Nanobody variants against flagellar protein FlgN

Our target is flagellar protein FlgN from Eubacteriales: MNEQSVMTALALERKRYTALTEVMELTEELSQAFQRQDQVSVQMFLRMRQEPVNQLREYQALERKQQAELSEADAQSLRELLSGKGMGQTPQAQSLARLAGQNRALLERVIRADRQISVKLGGKKSFYTQQKRTP

Our starting binder is a nanobody, numbered sequentially along its chain: EVQLVESGGGLVKPGGSLRLSCAASGFTFSDYIMAWFRQAPGKEREFVSAIKSDGSTFYVDSVKGRFTISRDNAKNSLYLQMNSLRAEDTAVYYCAAFYSNVSTGKYEEYWGQGTLVTVSS

A model of the two together, with the target as the first chain:
Amino acid sequence: MNEQSVMTALALERKRYTALTEVMELTEELSQAFQRQDQVSVQMFLRMRQEPVNQLREYQALERKQQAELSEADAQSLRELLSGKGMGQTPQAQSLARLAGQNRALLERVIRADRQISVKLGGKKSFYTQQKRTP
Amino acid sequence: EVQLVESGGGLVKPGGSLRLSCAASGFTFSDYIMAWFRQAPGKEREFVSAIKSDGSTFYVDSVKGRFTISRDNAKNSLYLQMNSLRAEDTAVYYCAAFYSNVSTGKYEEYWGQGTLVTVSS
Repeated sequence: MNEQSVMTALALERKRYTALTEVMELTEELSQAFQRQDQVSVQMFLRMRQEPVNQLREYQALERKQQAELSEADAQSLRELLSGKGMGQTPQAQSLARLAGQNRALLERVIRADRQISVKLGGKKSFYTQQKRTP
Repeated sequence: EVQLVESGGGLVKPGGSLRLSCAASGFTFSDYIMAWFRQAPGKEREFVSAIKSDGSTFYVDSVKGRFTISRDNAKNSLYLQMNSLRAEDTAVYYCAAFYSNVSTGKYEEYWGQGTLVTVSS
């Protein structure tokens, strides 16, 4: 993959990290409000969380668009970096692989935290049901 | 010591305006979600408006178009401009601050003591 394609992917992963961090922080706020039976604050944090959830959906679509515009060899190299199946040869590719790994771990934390709350809220407002996963 | 001190409440006729302020100290104001809640006599507390650290704003439907939340991070101050006031806006208004950090697992929540807004003929 050329450097520009790696840098495009890295910029997108940084945006994903920011959005995932915000989802996790708001999910913790939501969990705390729920524990103290403060349904008014629960509704506030649910409303606020929707914005970074929508951003994650957008970033997933942009990632898929980038893969579709690359050669199959380059798209496969990108998928390997994003999935942790390769580190790449350049500092930029290695940074991408590390950040993608951090994002996978953070996403798993968010899903776990959200699952406990979503069952109690009837599932409709679940982060999981609002966010498509990438296989 | 964390403090949130509300001011600007008072008596106003329907259709009038008030501007609430909340002076914050004891924490890094720019890192917190700031919010206004209100509690009318005999009712449960309800959400009014919130503003995130990035300036994004949120409102309960009943106040959209009439109330405007803002923050001044340099002055550690939160504001609520309330226009076209109605009798149902009568309540004690509370300033609140919320913080969560993913890396540390730290959670913080602070509340002011409230300021009374009365909308009456």

Every structure and binding outcome here comes from prediction, and none has been measured.

We begin with Tyr107→Phe in the binder's CDR3 loop. The tyrosine rests against target Glu29 and Gln32 and hydrogen-bonds to Arg36. Judged against the starting design, our incumbent, the substitution confers greatly diminished predicted binding. No reliable pose emerges, but phenylalanine lacks only the hydroxyl, so this arrangement probably depends on a polar contact here.

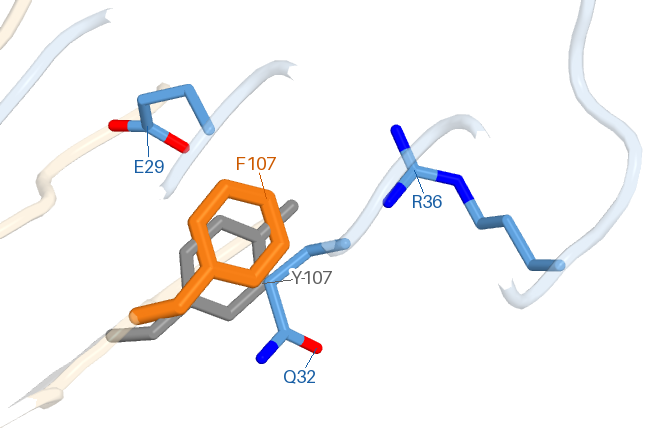
Tyr107→Phe is laid onto the earlier pose, with the old side chain gray, the new one orange, and target Glu29, Gln32 and Arg36 blue. In every panel, a dashed line is a polar contact in that particular model; the description keeps to bonds found in a majority of the models.

Next comes Ile33→Leu in CDR1, where the isoleucine touches target Met48. The predicted change in binding is a large decrease. The variant cannot be placed with confidence; since these side chains are equal in size, we might infer that their branching matters.

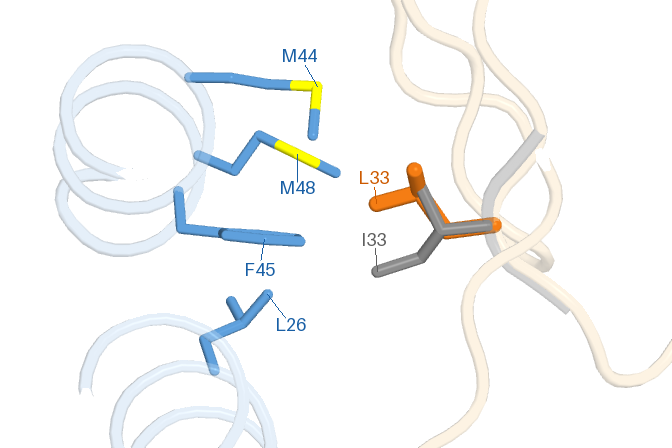
Ile33→Leu is laid onto the earlier pose near target Met44, Phe45 and Met48.

Now take Phe58→Met/Tyr99→His/Tyr107→Leu. In CDR2, Phe58 lies against target Arg47 and Met48, while the binder's Tyr99 makes a backbone hydrogen bond with target Glu29, and its Tyr107 meets target Glu29, Gln32 and Arg36. The computed binding verdict is strongly unfavorable. There is no dependable pose. Losing the hydroxyl at 107 may contribute again, but we cannot divide the blame.

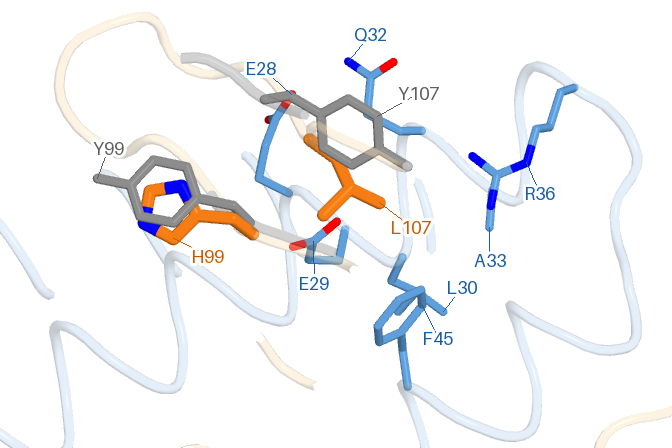
Tyr107→Leu and Tyr99→His are laid onto the earlier pose near target Glu29, Gln32 and Arg36.

The fourth trial is Phe98→Ile/Val102→Phe/Tyr107→Lys, all in CDR3. Phe98 contacts target Met44 and Phe45. Binder Val102 touches target Thr21, Met24 and Glu25, with a backbone hydrogen bond to Arg109, and the tyrosine sits as before. The modelled complex is likely about as tight as the incumbent's, so we keep the start. The pose shifts: Ile98 touches target Met44, Phe102 meets target Glu28, and Lys107 forms a salt bridge with target Glu29 and a hydrogen bond with Gln32. The lysine may supply an alternative polar anchor, offsetting contacts lost elsewhere.

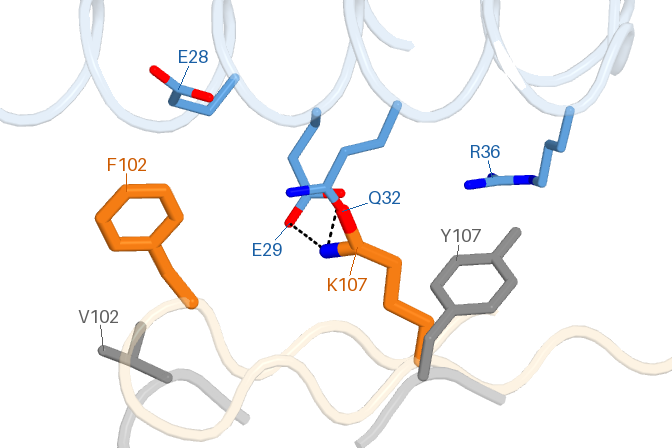
Val102→Phe and Tyr107→Lys appear near target Glu28, Glu29 and Gln32, with the old binder laid onto the new pose.

Glu109→Asp shortens a CDR3 side chain that forms a salt bridge with target Arg36. For binding, this is predicted to be detrimental. The variant's placement is uncertain, but the charge is unchanged, so aspartate may simply lack the reach this pose requires.

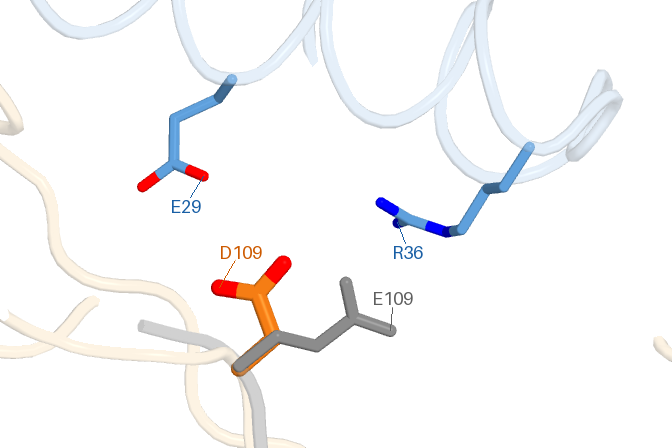
Glu109→Asp is laid onto the earlier pose beside target Glu29 and Arg36.

With Phe98→Met, we replace the ring lying against target Met44 and Phe45. Think of this as a large upgrade to predicted binding; it becomes the incumbent. Met98 keeps the contact with target Met44, and the binder resettles. Its framework Phe47 gains a backbone hydrogen bond to target Gln43 and packing against Arg47, its Ile33 moves from target Met48 to Met44, and its Arg45 loses a salt bridge to target Asp38. Removing the rigid ring plausibly lets the whole binding face sit better.

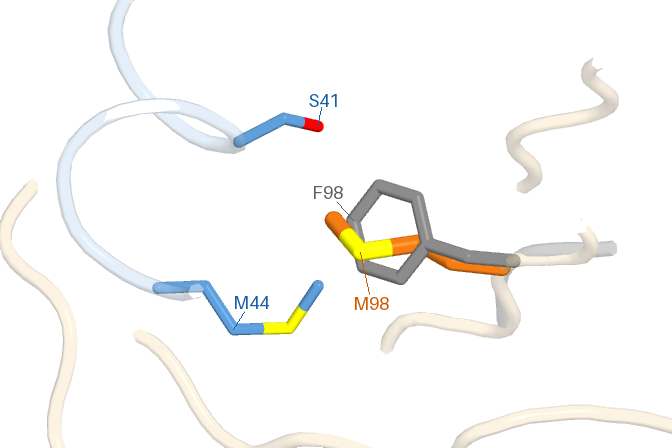
Phe98→Met appears near target Ser41 and Met44, with the old binder laid onto the new pose.

On that background comes Ala35→Trp/Tyr107→Asn/Glu109→Tyr. Ala35 in CDR1 only grazes target Met44. Binder Tyr107 now leans on target Arg36 and hydrogen-bonds to Asp38 and Ser41, while binder Glu109 bonds to the same serine, close to target Asp38. Judged against the incumbent, the set confers much weaker predicted binding. No trustworthy pose results. Tryptophan may crowd the interface, or the ring at 107 may be missed.

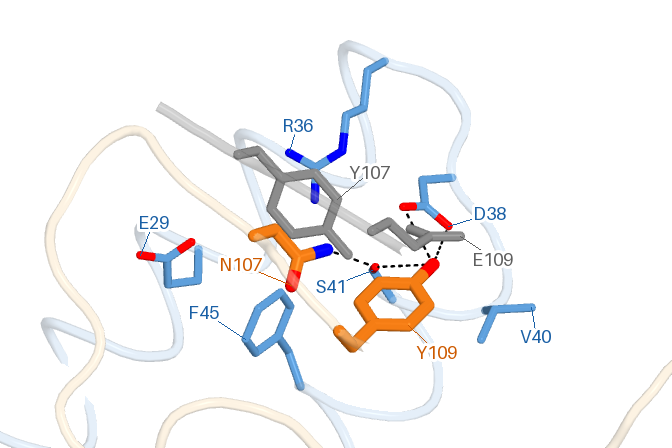
Tyr107→Asn and Glu109→Tyr are shown with target Arg36, Asp38, Val40 and Ser41.

Asn101→Asp puts a charge on a CDR3 residue that just brushes target Gln32. The predicted change in binding is essentially none, and the incumbent stays. The aspartate finds no lasting partner on the target, which suggests that this position contributes little.

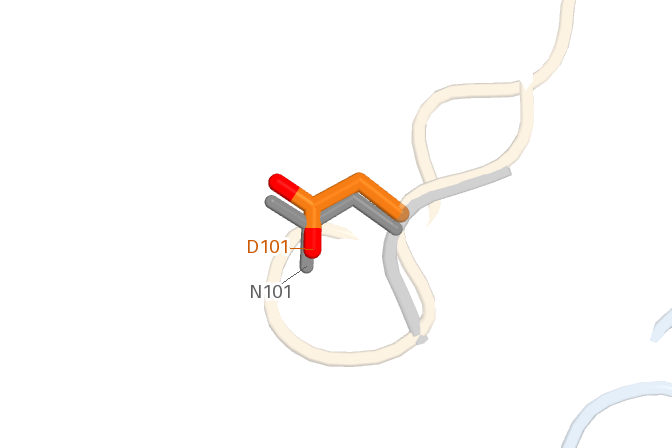
Asn101→Asp is shown with no target residue close enough to draw.

Now consider Ala50→Val/Phe58→Leu/Tyr107→Thr. In CDR2, Ala50 touches target Met44 and Phe58 touches target Met48 and Glu51; the tyrosine still engages target Arg36, Asp38 and Ser41. The computed verdict on binding is strongly unfavorable. We get no credible pose. Losing two aromatic rings could be responsible, as could the extra bulk at 50.

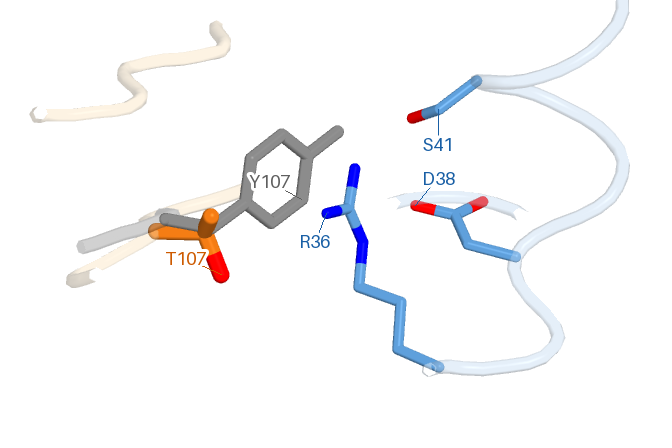
Tyr107→Thr is laid onto the earlier pose beside target Arg36, Asp38 and Ser41.

The tenth trial is Glu109→Trp. The glutamate hydrogen-bonds to target Ser41 and sits near the negative charge of Asp38. The modelled complex is likely tighter, and this variant becomes the incumbent. Trp109 hydrogen-bonds to target Asp38 and Ser41 and lies against Val40, Ser41 and Met44. Binder Met98 also reaches target Phe45, although binder Tyr107 loses its bond to the serine. The likely gain comes from replacing repulsion between two acids with a hydrogen bond and added packing.

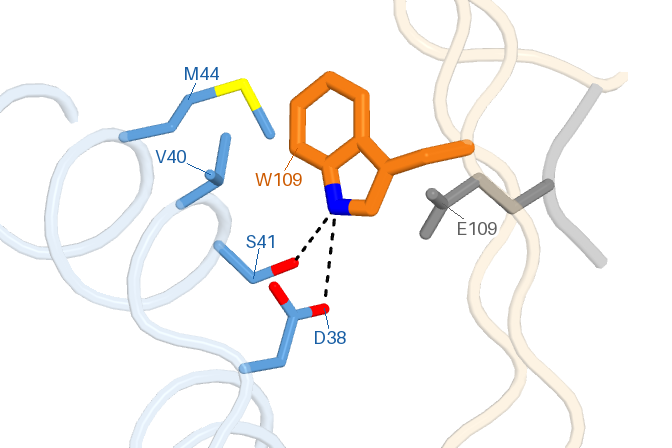
Glu109→Trp is shown with target Asp38, Val40, Ser41 and Met44.

Met98→Ile/Tyr107→Phe/Trp109→Lys revisits three CDR3 positions. The methionine touches target Met44 and Phe45, the tyrosine leans on Arg36, and the tryptophan holds the contacts we just described. For binding, the combination is predicted to be beneficial, and we carry all three forward. Ile98 touches target Met44, Phe107 spans target Arg36 and Phe45, and Lys109 forms a salt bridge with target Asp38 and a hydrogen bond with Ser41. Charge pairing may help, though no substitution is isolated. Notice that Tyr107→Phe was costly in the starting pose; with different neighbors, the hydroxyl now seems dispensable.

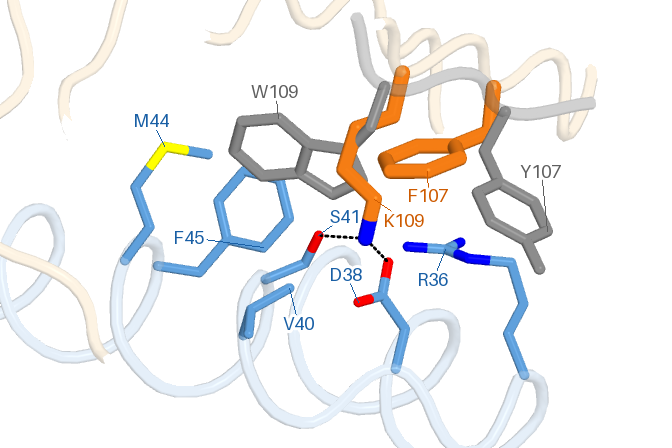
Trp109→Lys and Tyr107→Phe are shown with target Arg36, Asp38, Ser41 and Phe45.

Next is Tyr59→Thr/Gly105→Glu/Phe107→His. Tyr59 in CDR2 skims target Arg47, Gly105 in CDR3 skims target Gln32, and the phenylalanine rests on target Arg36 and Phe45. Think of this set as neutral for predicted binding; we do not keep it. Thr59 makes a backbone hydrogen bond with target Arg47, Glu105 touches target Gln32, and His107 retains target Arg36 but not Phe45. Binder Lys109 loses its bond to target Ser41, so gains and losses may cancel.

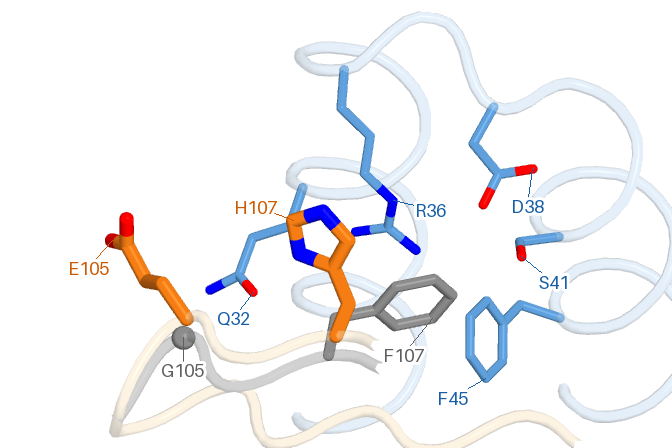
Phe107→His and Gly105→Glu are shown with target Gln32, Arg36 and Phe45.

We turn to Phe58→Glu/Tyr59→Ala/Val102→Asp. The phenylalanine contacts target Met48, and the tyrosine hardly reaches Arg47. The valine nestles against target Glu28, Glu29 and Gln32, with a backbone hydrogen bond to that glutamine. Judged against the incumbent, these substitutions confer sharply diminished predicted binding. Without a reliable pose, we can only suspect that Asp102 is repelled by the target's glutamates and that Glu58 makes a poor partner for its methionine.

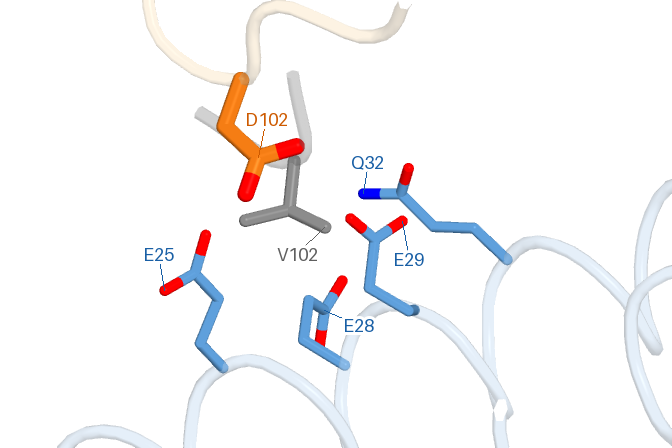
Val102→Asp is laid onto the earlier pose near target Glu25, Glu28, Glu29 and Gln32.

Ser100→Lys brings a positive charge to a CDR3 position that hydrogen-bonds to target Glu29. The computed change in binding is a large decrease. Despite the acids nearby, the lysine makes no stable target contact. The pose shifts, drawing binder Ile33 and Ala50 off target Met44 and binder Val102 off target Glu28. A short polar side chain probably fits where a long one cannot.

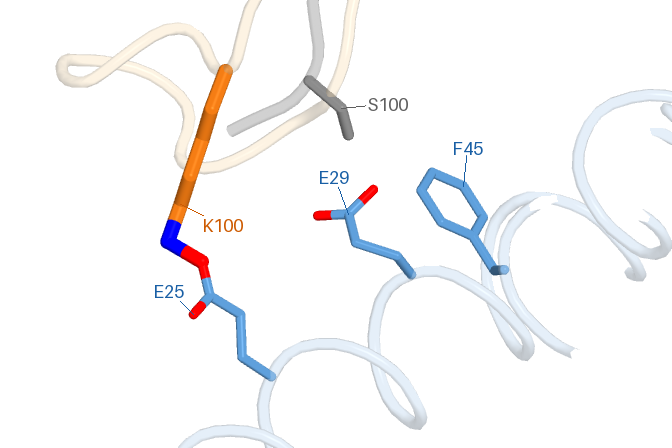
Ser100→Lys is shown with target Glu25, Glu29 and Phe45.

Phe107→Leu exchanges the ring against target Arg36 and Phe45 for an aliphatic side chain. The predicted binding verdict is strongly unfavorable. Leucine makes only glancing contact with target Arg36, Asp38 and Ser41, and binder Lys109 loses its bond to that serine. Since histidine was tolerated alongside other substitutions, a flat ring against the arginine may be what this pose needs.

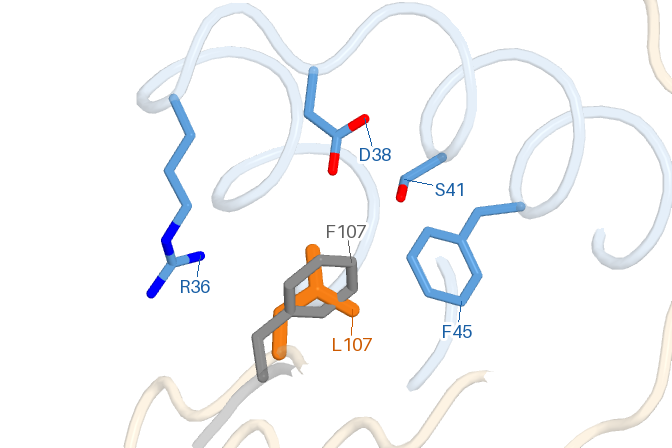
Phe107→Leu is shown with target Arg36, Asp38, Ser41 and Phe45.

Phe58→Leu makes the same exchange in CDR2, where the ring lies on target Met48. The modelled complex is likely looser than the incumbent's. Leucine still touches that methionine and adds target Arg47, so the local contacts do not explain the result. Farther away, binder Val102 loses its packing and backbone bond with target Gln32, hinting that the ring helps position the binder.

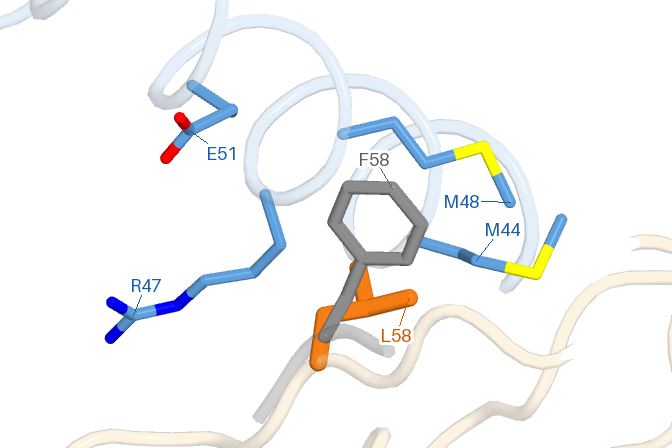
Phe58→Leu is shown with target Met44, Arg47, Met48 and Glu51.

Now take Lys52→Gly/Ser100→Val/Val102→Lys. Lys52 in CDR2 lies against target Met48, the serine bonds to target Glu29, and the valine meets target Glu28, Glu29 and Gln32. For binding, the set is predicted to be highly detrimental, and the incumbent stands. No convincing pose emerges. Lost packing at 52, a lost hydroxyl at 100 and extra length at 102 could each contribute.

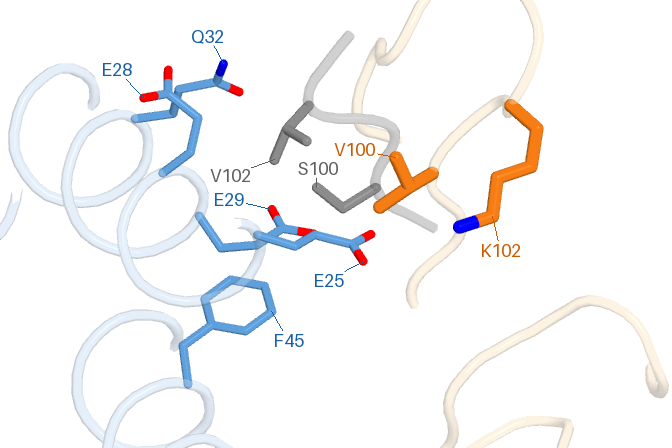
Val102→Lys and Ser100→Val are laid onto the earlier pose near target Glu28, Glu29 and Gln32.

The best design in the series is therefore the one from the eleventh trial. It differs from the start by Phe98→Ile/Tyr107→Phe/Glu109→Lys, has a confidently modelled interface, and is predicted to bind far better.

Here is its sequence: EVQLVESGGGLVKPGGSLRLSCAASGFTFSDYIMAWFRQAPGKEREFVSAIKSDGSTFYVDSVKGRFTISRDNAKNSLYLQMNSLRAEDTAVYYCAAIYSNVSTGKFEKYWGQGTLVTVSS

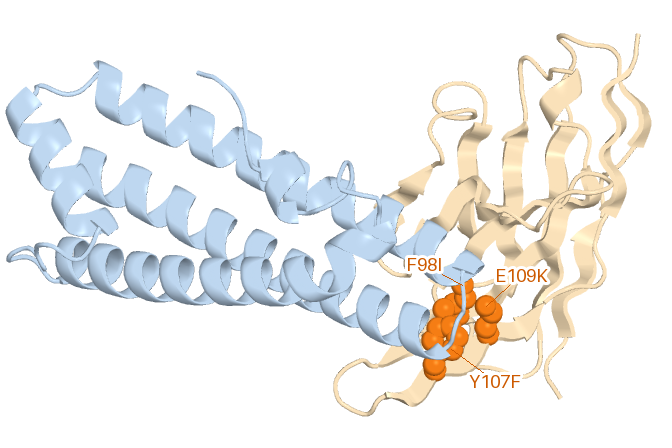
The whole final complex shows the target in pale blue and the binder in pale orange, with side chains that differ from the start as orange spheres.

So what does FlgN want from a binder? The predictions favor close, largely hydrophobic coverage of its helical Val40, Met44, Phe45 and Met48. Binder Ile33, Phe47, Ala50 and Ile98 gather around target Met44, with the framework phenylalanine also making a backbone hydrogen bond to target Gln43. Binder Phe37, Arg45 and Trp111 cover target Val40, and binder Lys52 and Phe58 cover target Met48. At binder position 98, methionine is favored over phenylalanine, and isoleucine serves in combination.

Around that patch, the predictions favor aromatic rings at binder positions 58 and 107, and a hydrogen-bond donor at 109, tryptophan or lysine, facing target Asp38 and Ser41. They favor keeping the binder's small Ser100 and compact Val102 against the target stretch from Glu28 to Gln32, although the valine was never changed alone.

They disfavor an acid at binder position 109, lysine at 100, leucine at 58 or 107, and probably an acid at 102. Leucine at 33 also fares poorly, but it was tried only in the starting pose, and position 107 suggests that a preference can change when the binder moves.